# Fitting a nanobody to Enhancer of rudimentary

The surface this nanobody covers on Enhancer of rudimentary, a protein from Mucorales fungi, centres on a helix with both charged and greasy side chains. Around it lie a short strand, a loop and part of another helix. All structures and binding outcomes here are computed, not measured.

The target: MGNHTILLLQAHPGQSSRTYFDFPTESEAMDHIAGLYEVRLAKENPNAGQVQYRAEDLFRFIDTYKEFVALVFDPNALTYQPRDKDWIKDRLIAHFSGQQAEELPPVNQQPRYNSSHHQRRRRH

The starting nanobody: QVQLQESGGGLVQAGGSLRLSCVASGRTLGRFSAVWFRQAPGKERKFVAAITHINIEYAESVKGRFTISRDNAKNTVHLQMNSLKPEDTAVYYCHSFSFASSQYYWGKGTQVTVSS

Structure prediction before any mutation:
Amino acid sequence: MGNHTILLLQAHPGQSSRTYFDFPTESEAMDHIAGLYEVRLAKENPNAGQVQYRAEDLFRFIDTYKEFVALVFDPNALTYQPRDKDWIKDRLIAHFSGQQAEELPPVNQQPRYNSSHHQRRRRH
Amino acid sequence: QVQLQESGGGLVQAGGSLRLSCVASGRTLGRFSAVWFRQAPGKERKFVAAITHINIEYAESVKGRFTISRDNAKNTVHLQMNSLKPEDTAVYYCHSFSFASSQYYWGKGTQVTVSS
Repeated sequence: MGNHTILLLQAHPGQSSRTYFDFPTESEAMDHIAGLYEVRLAKENPNAGQVQYRAEDLFRFIDTYKEFVALVFDPNALTYQPRDKDWIKDRLIAHFSGQQAEELPPVNQQPRYNSSHHQRRRRH
Repeated sequence: QVQLQESGGGLVQAGGSLRLSCVASGRTLGRFSAVWFRQAPGKERKFVAAITHINIEYAESVKGRFTISRDNAKNTVHLQMNSLKPEDTAVYYCHSFSFASSQYYWGKGTQVTVSS
């Protein structure tokens, strides 16, 4: 049973940028966060054949938000527990590591830990 | 190898409609973002619409006229284009990128021409 998760997001100080999304599970919430960043990357790189990326770039993206909070249902307490950006970043790392184990491409050819140094992120 | 194939382009009069499709082979689109771009002659590619798990975005110029959707059973993403205008004339490209799997793909494009 996944924990119901509500994301509370505010991209800018104005109230018009406030929004929320709810998900049956934390995993789906993490997929949504990845999707926000993936769309941003696509918009920024419309002609690129390939785009390098790092976890730090995703974390910087999250840090640009005025508010970025997860409310995660705790079935023992029957309440939603607020989680901040640092918690979310840790969960994203765990989430991506789990997905990579299930859907492994040839990992040594992609920008993982060995190729996450700054100069290697831009590939053609 | 993973490939994206667009279809559904063509010639249509202003005010008309077209439905574009993007079919993926070799991967499932259901967990990944799918994005439509367009490129008019002599111009850069521009964002049109994107769909993720539950989030949908549109370029301001197409809001209210275009609808992006996904059919996971057919591994297909659609772009329904209504109330077409001559400025919508472009090659439309399907794009898919997953941060988690480091996969990044473009289709070959489909031409949309809207006559006055």

Numbering runs sequentially along each chain, with no antibody scheme. Swaps are always in the binder, and each mutant is built on, and compared with, the best design so far.

## A100F+S101R+S102G

In CDR3, A100 grazes the target's F96, Q99 and Q100, S101 has no steady partner, and S102 brushes Y53. Should we expect these swaps to change binding?

Yes, for the worse. The prediction finds no reliable pose, so contacts cannot explain the loss.

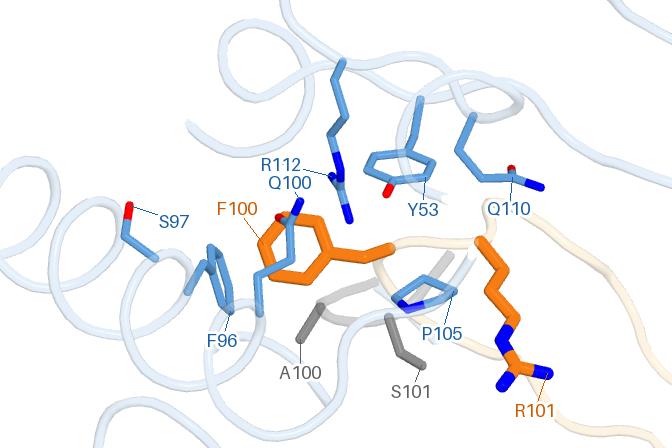
A100F and S101R (old side chains gray, new orange) are laid onto the earlier pose near target Y53, F96 and Q100 (blue). The close-ups each come from a single predicted structure, whose polar contacts are dashed; some don't hold up in repeat predictions, and the text doesn't count them.

## S33P+E57D+F99Y

S33 in CDR1 hydrogen-bonds to target E38, and E57 in CDR2 forms a salt bridge with K43. F99 in CDR3 nestles among Y37, E38, Y53, L58 and F96. Is this mutant an improvement?

No, it is predicted to be on par. In a shifted pose, P33 rests on the helix, D57 keeps the bridge, and Y99 still meets target Y53 and F96. Preserving the charge and the ring may be enough.

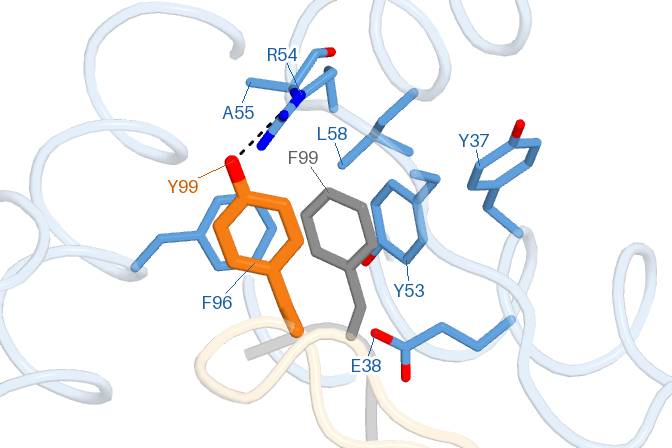
F99Y is shown with target E38, Y53, A55 and F96.

## E57W+F97N+A100S

E57 pairs with target K43, F97 in CDR3 lies against E38, L41 and Y53, and A100 hardly touches. Is predicted binding lower or higher?

Lower, with no dependable pose. Giving up a salt bridge and a greasy ring together is a plausible cause.

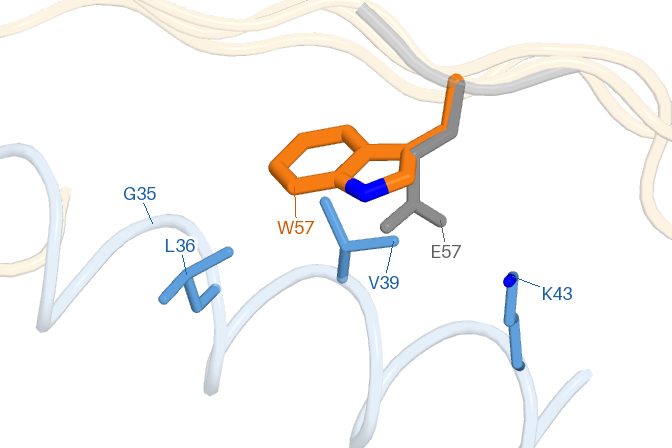
E57W is overlaid on the earlier pose beside target V39 and K43.

## F32T+F97G+S102T

F32 in CDR1 has no steady contact, F97 covers target E38, L41 and Y53, and S102 skims Y53. Do these swaps cost anything?

No, modelled binding holds. The pose moves and G97 makes little contact, but T32 hydrogen-bonds to target E38 and packs against D31, A34 and F96, perhaps making up for the missing ring.

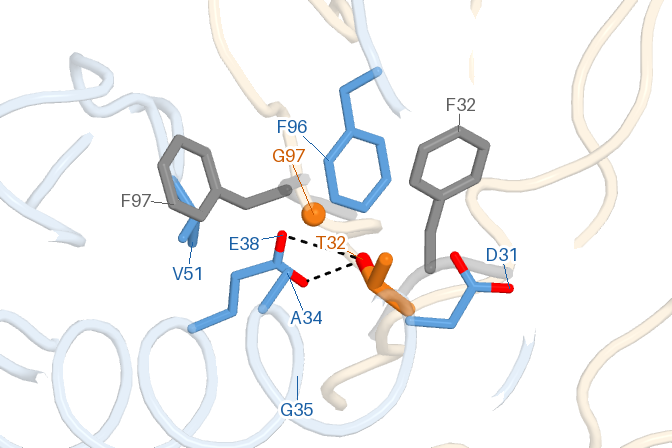
F32T and F97G appear near target D31, E38 and F96, with the old binder laid onto the new pose.

## T52N+F99L+A100G

T52 in CDR2 sits on target G35, F99 lies between E38, Y53 and F96, and A100 is at the fringe. Do the swaps help, or are they a liability?

They are a predicted liability, and the pose becomes uncertain. Leucine may replace the flat ring poorly, while glycine may loosen the loop.

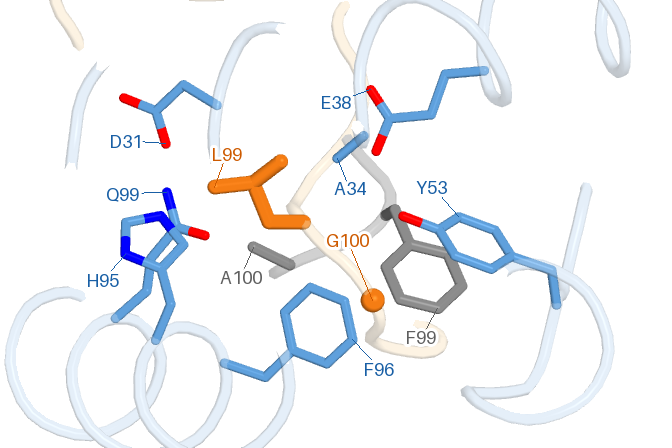
F99L and A100G are shown with target E38, Y53 and F96.

## S33I+H53N+F99E

S33 hydrogen-bonds to target E38, H53 in CDR2 has no regular partner, and F99 packs beside E38 too. Is this set tolerated?

No, predicted affinity drops and no convincing pose emerges. Glutamate at 99 would bring negative charge next to target E38, a possible reason.

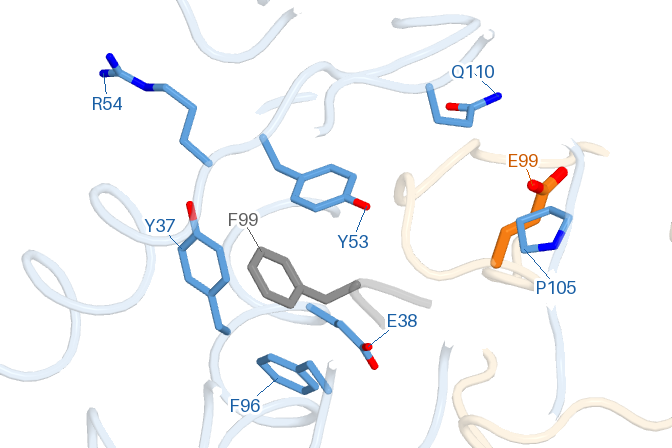
F99E is placed on the earlier pose among target Y37, E38 and Y53.

## A50G+H53G+S101I

A50 in CDR2 touches target V39, while H53 and S101 make no lasting contact. Should we expect binding to stay intact?

No, it is expected to weaken, and the pose is unresolved. The glycines might make CDR2 too flexible, besides removing the methyl group that meets V39.

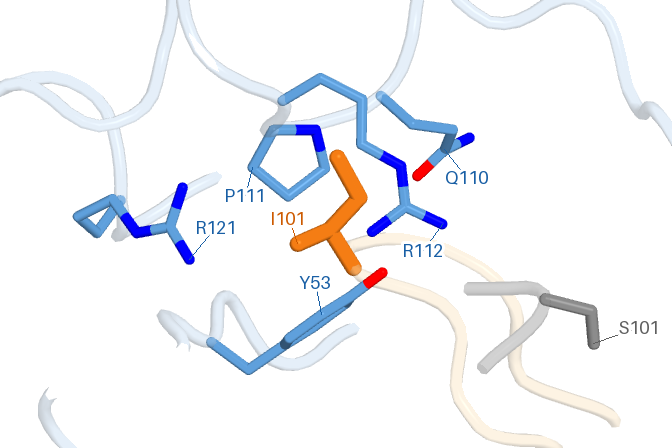
S101I is overlaid on the earlier pose near target Y53, Q110 and R112.

## T52N+F99Y+Y104S

T52 rests on target G35, F99 sits by E38, Y53 and F96, and Y104 in CDR3 leans on A48 and V51. Does this mutant beat the best design so far?

Yes, by a large predicted margin, and all three swaps carry forward. The binder repositions. N52 hydrogen-bonds to the side chain and backbone of target H32, Y99 packs against Q99, and S104 hydrogen-bonds to Q50 and V51, including a backbone-to-backbone bond.

A smaller residue at 104 may let CDR3 lie closer to the target's loop. The other two swaps have appeared in mutants that gained nothing, but no swap is isolated here.

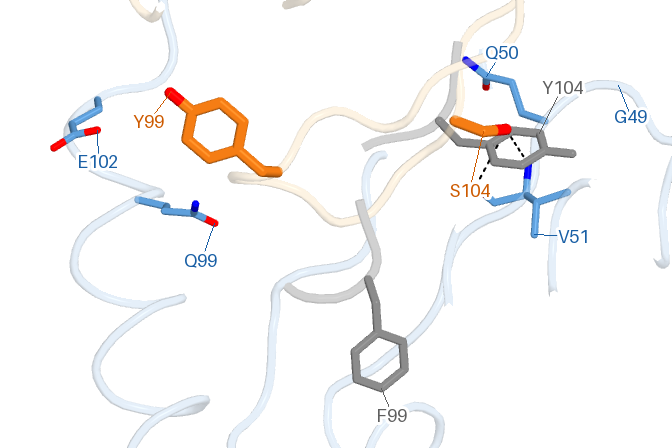
F99Y and Y104S appear with target Q50, V51 and Q99, with the old binder laid onto the new pose.

## G26Q+F97P+S98T

G26 in CDR1 brushes target L104. In CDR3, F97 now covers E38, L41, V51 and Y53, and S98 hydrogen-bonds to E103. Does predicted binding rise or fall?

It falls sharply, leaving no trustworthy pose. Proline removes the ring and restricts the backbone, which could distort CDR3.

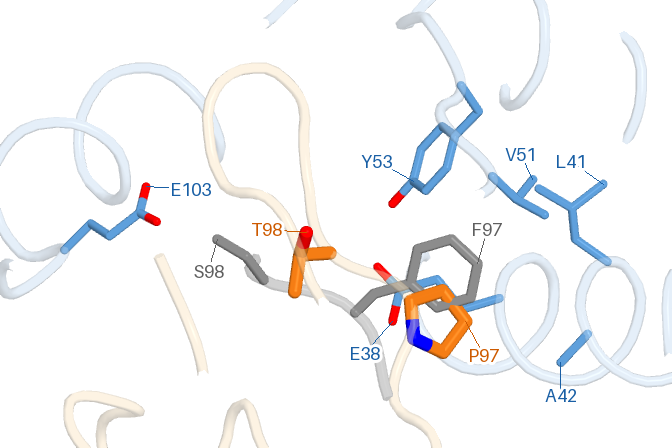
F97P and S98T are laid onto the earlier pose beside target E38, L41 and E103.

## R31K+H53Y+S104D

R31 in CDR1 forms a salt bridge with target D31, H53 grazes E28 and H32, and S104 bonds to Q50 and V51. Is there a price for these swaps?

Yes, modelled binding declines. Y53 finds target F23 in a shifted pose, but K31 and D104 hardly reach their partners. Losing polar anchors at both ends of the site probably outweighs the new packing.

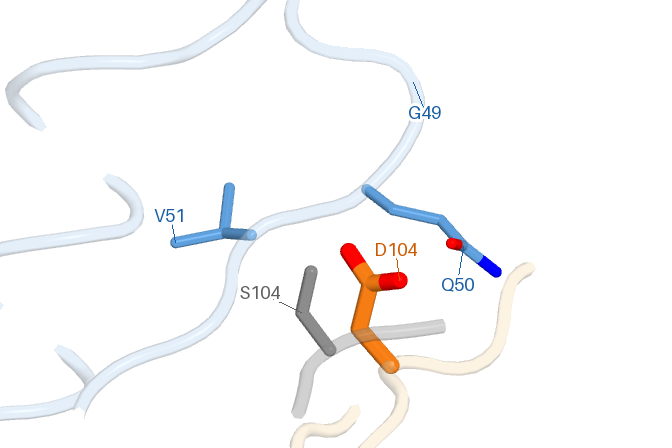
S104D is shown with target G49, Q50 and V51.

## N52R+F97L+S104R

N52 hydrogen-bonds to target H32, F97 packs around E38 and L41, and S104 grips Q50 and V51. Do these swaps help or hurt?

They hurt badly in the prediction, and the pose is unreliable. Long arginines may not fit where short polar residues lay close to the target's backbone.

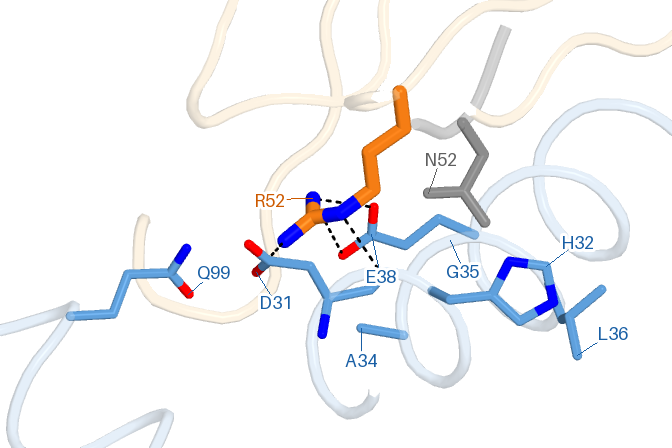
N52R is shown near target D31, H32 and G35.

## N52K+Y99W+S104Y

N52 sits against target H32 and G35, Y99 against Q99, and S104 against V51. Can the interface tolerate these replacements?

No, predicted affinity drops steeply, without a clear pose. Every side chain grows, so crowding is plausible, though tyrosine at 104 did fit the starting pose.

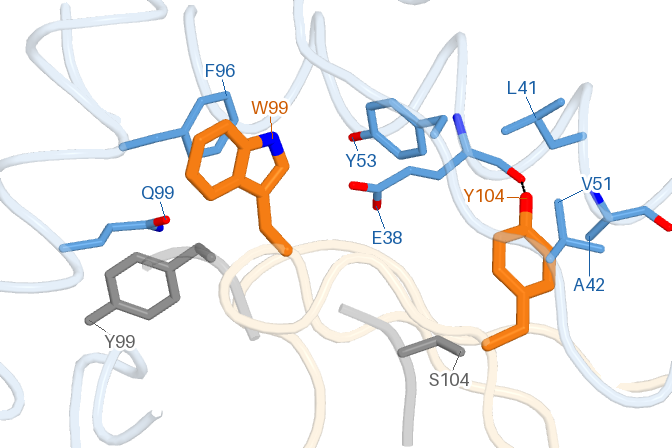
Y99W and S104Y are shown with target E38, V51 and Y53.

## N52L+A100N+S104H

N52 bonds to target H32, A100 now touches E103, and S104 holds Q50 and V51. Should we expect a change in binding?

Yes, a large predicted loss, with the placement in doubt. Leucine's side chain cannot make asparagine's hydrogen bonds, which may contribute. Like the previous two mutants, this one alters both 52 and 104, so their effects cannot be separated.

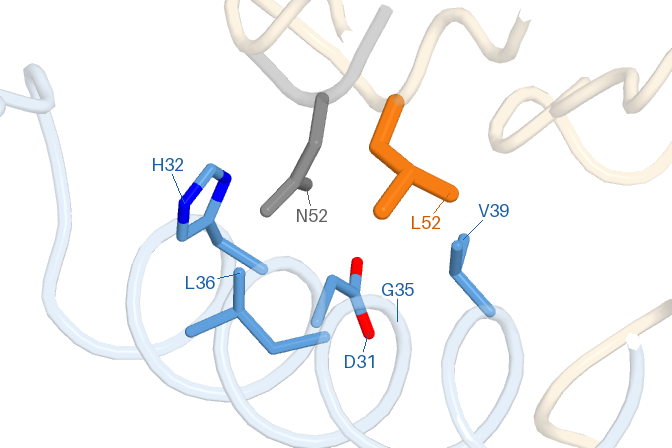
N52L is shown beside target H32, G35 and L36.

## A100F+S101R+S104E

A100 rests on target E103, the backbone of S101 bonds to Q52, and S104 bonds to Q50 and V51. Is this an advance on the best design so far?

Yes, predicted binding improves, and all three swaps are kept. In a shifted pose, F100 packs among target A34, Y53, H95, F96 and Q99. R101 forms salt bridges with D31 and E103, and E104 hydrogen-bonds to the backbone of V51. Binder Y99 now lies against target E38, L41, A42, V51 and Y53.

A ring among aromatics and a positive charge between acids are likely good matches. Yet A100F and S101R were also in the first, weaker mutant, so their value seems to depend on the surrounding sequence.

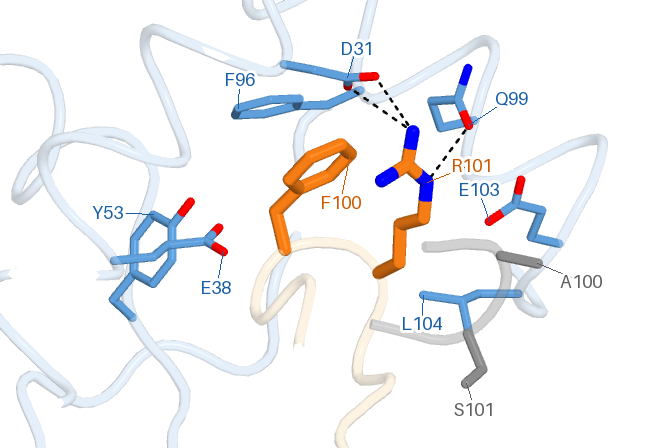
A100F and S101R appear with target D31, Y53, F96 and E103, with the old binder laid onto the new pose.

## E57D+S102G+E104S

E57 pairs with target K43, S102 skims L104, and E104 contacts Q50 and V51. Is modelled binding stronger or weaker?

Much weaker. D57 keeps the salt bridge and S104 regains its earlier hydrogen bonds, so local contacts explain little. The pose shifts, however, and binder R31 loses its bonds to target S27 and D31. Glycine at 102, also in the first mutant, might unsettle CDR3.

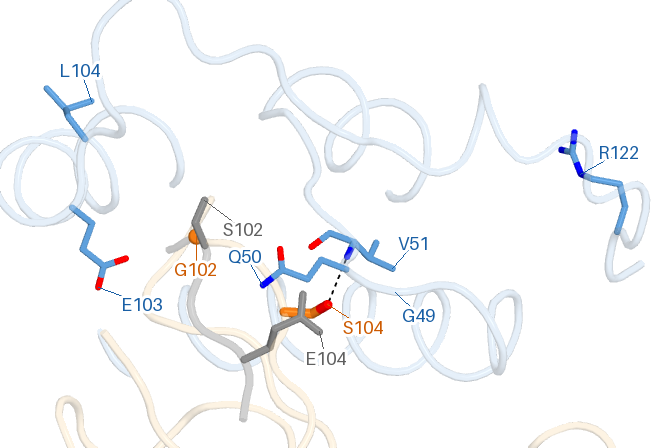
E104S and S102G are shown with target Q50, V51 and L104.

## S33E+Y99N+E104D

S33 grazes target G35 and V39, Y99 packs between the helix and loop, and E104 meets Q50 and V51. Do these swaps cost any binding?

Yes, a great deal, by the prediction. As the pose moves, E33 lands near the like-charged target E38, and N99 loses the tyrosine's packing. D104 still bonds to V51, so repulsion and the lost ring are the likelier causes.

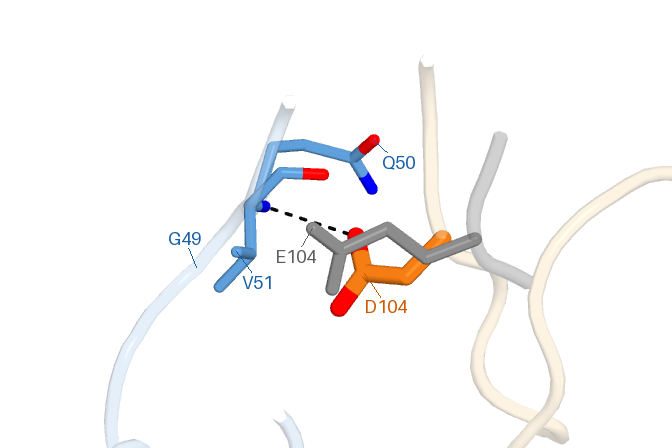
E104D appears with target G49, Q50 and V51, with the old binder laid onto the new pose.

## What this target wants

The best design overall carries T52N+F99Y+A100F+S101R+Y104E. It is predicted to bind far better than the start, with a confidently modelled interface.

Its sequence: QVQLQESGGGLVQAGGSLRLSCVASGRTLGRFSAVWFRQAPGKERKFVAAINHINIEYAESVKGRFTISRDNAKNTVHLQMNSLKPEDTAVYYCHSFSYFRSQEYWGKGTQVTVSS

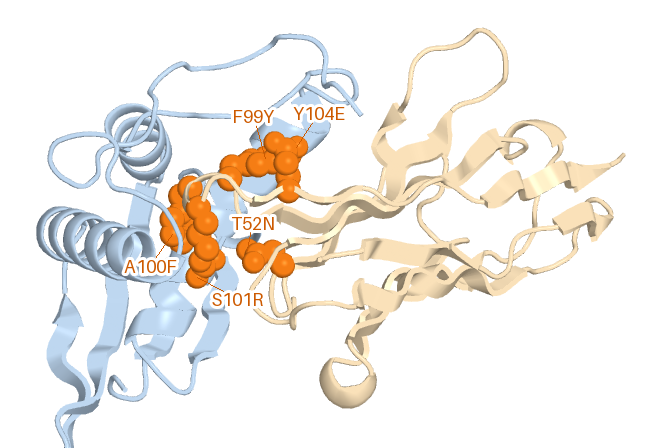
The final complex shows the target in pale blue, the binder in pale orange and the changed side chains as orange spheres.

The predictions favor an aromatic CDR3 core, with F97, Y99 and F100 covering the helix around target E38 and reaching Y53 and F96. Complementary charges surround it: binder R27, R31 and R101 meet target D31 or E103, and E57 meets K43. Asparagine at 52 supplies hydrogen bonds to target H32, while serine or glutamate at 104 can bond to the backbone of V51. Framework F37 and F47 add packing against target A42, P46 and K43.

The predictions disfavor acids at 33 or 99 near target E38, anything tried at 99 besides phenylalanine or tyrosine, glycine at 102, and enlarging 52 and 104 together. Since every mutant combines swaps, these preferences are inferences that may depend on the rest of the binder.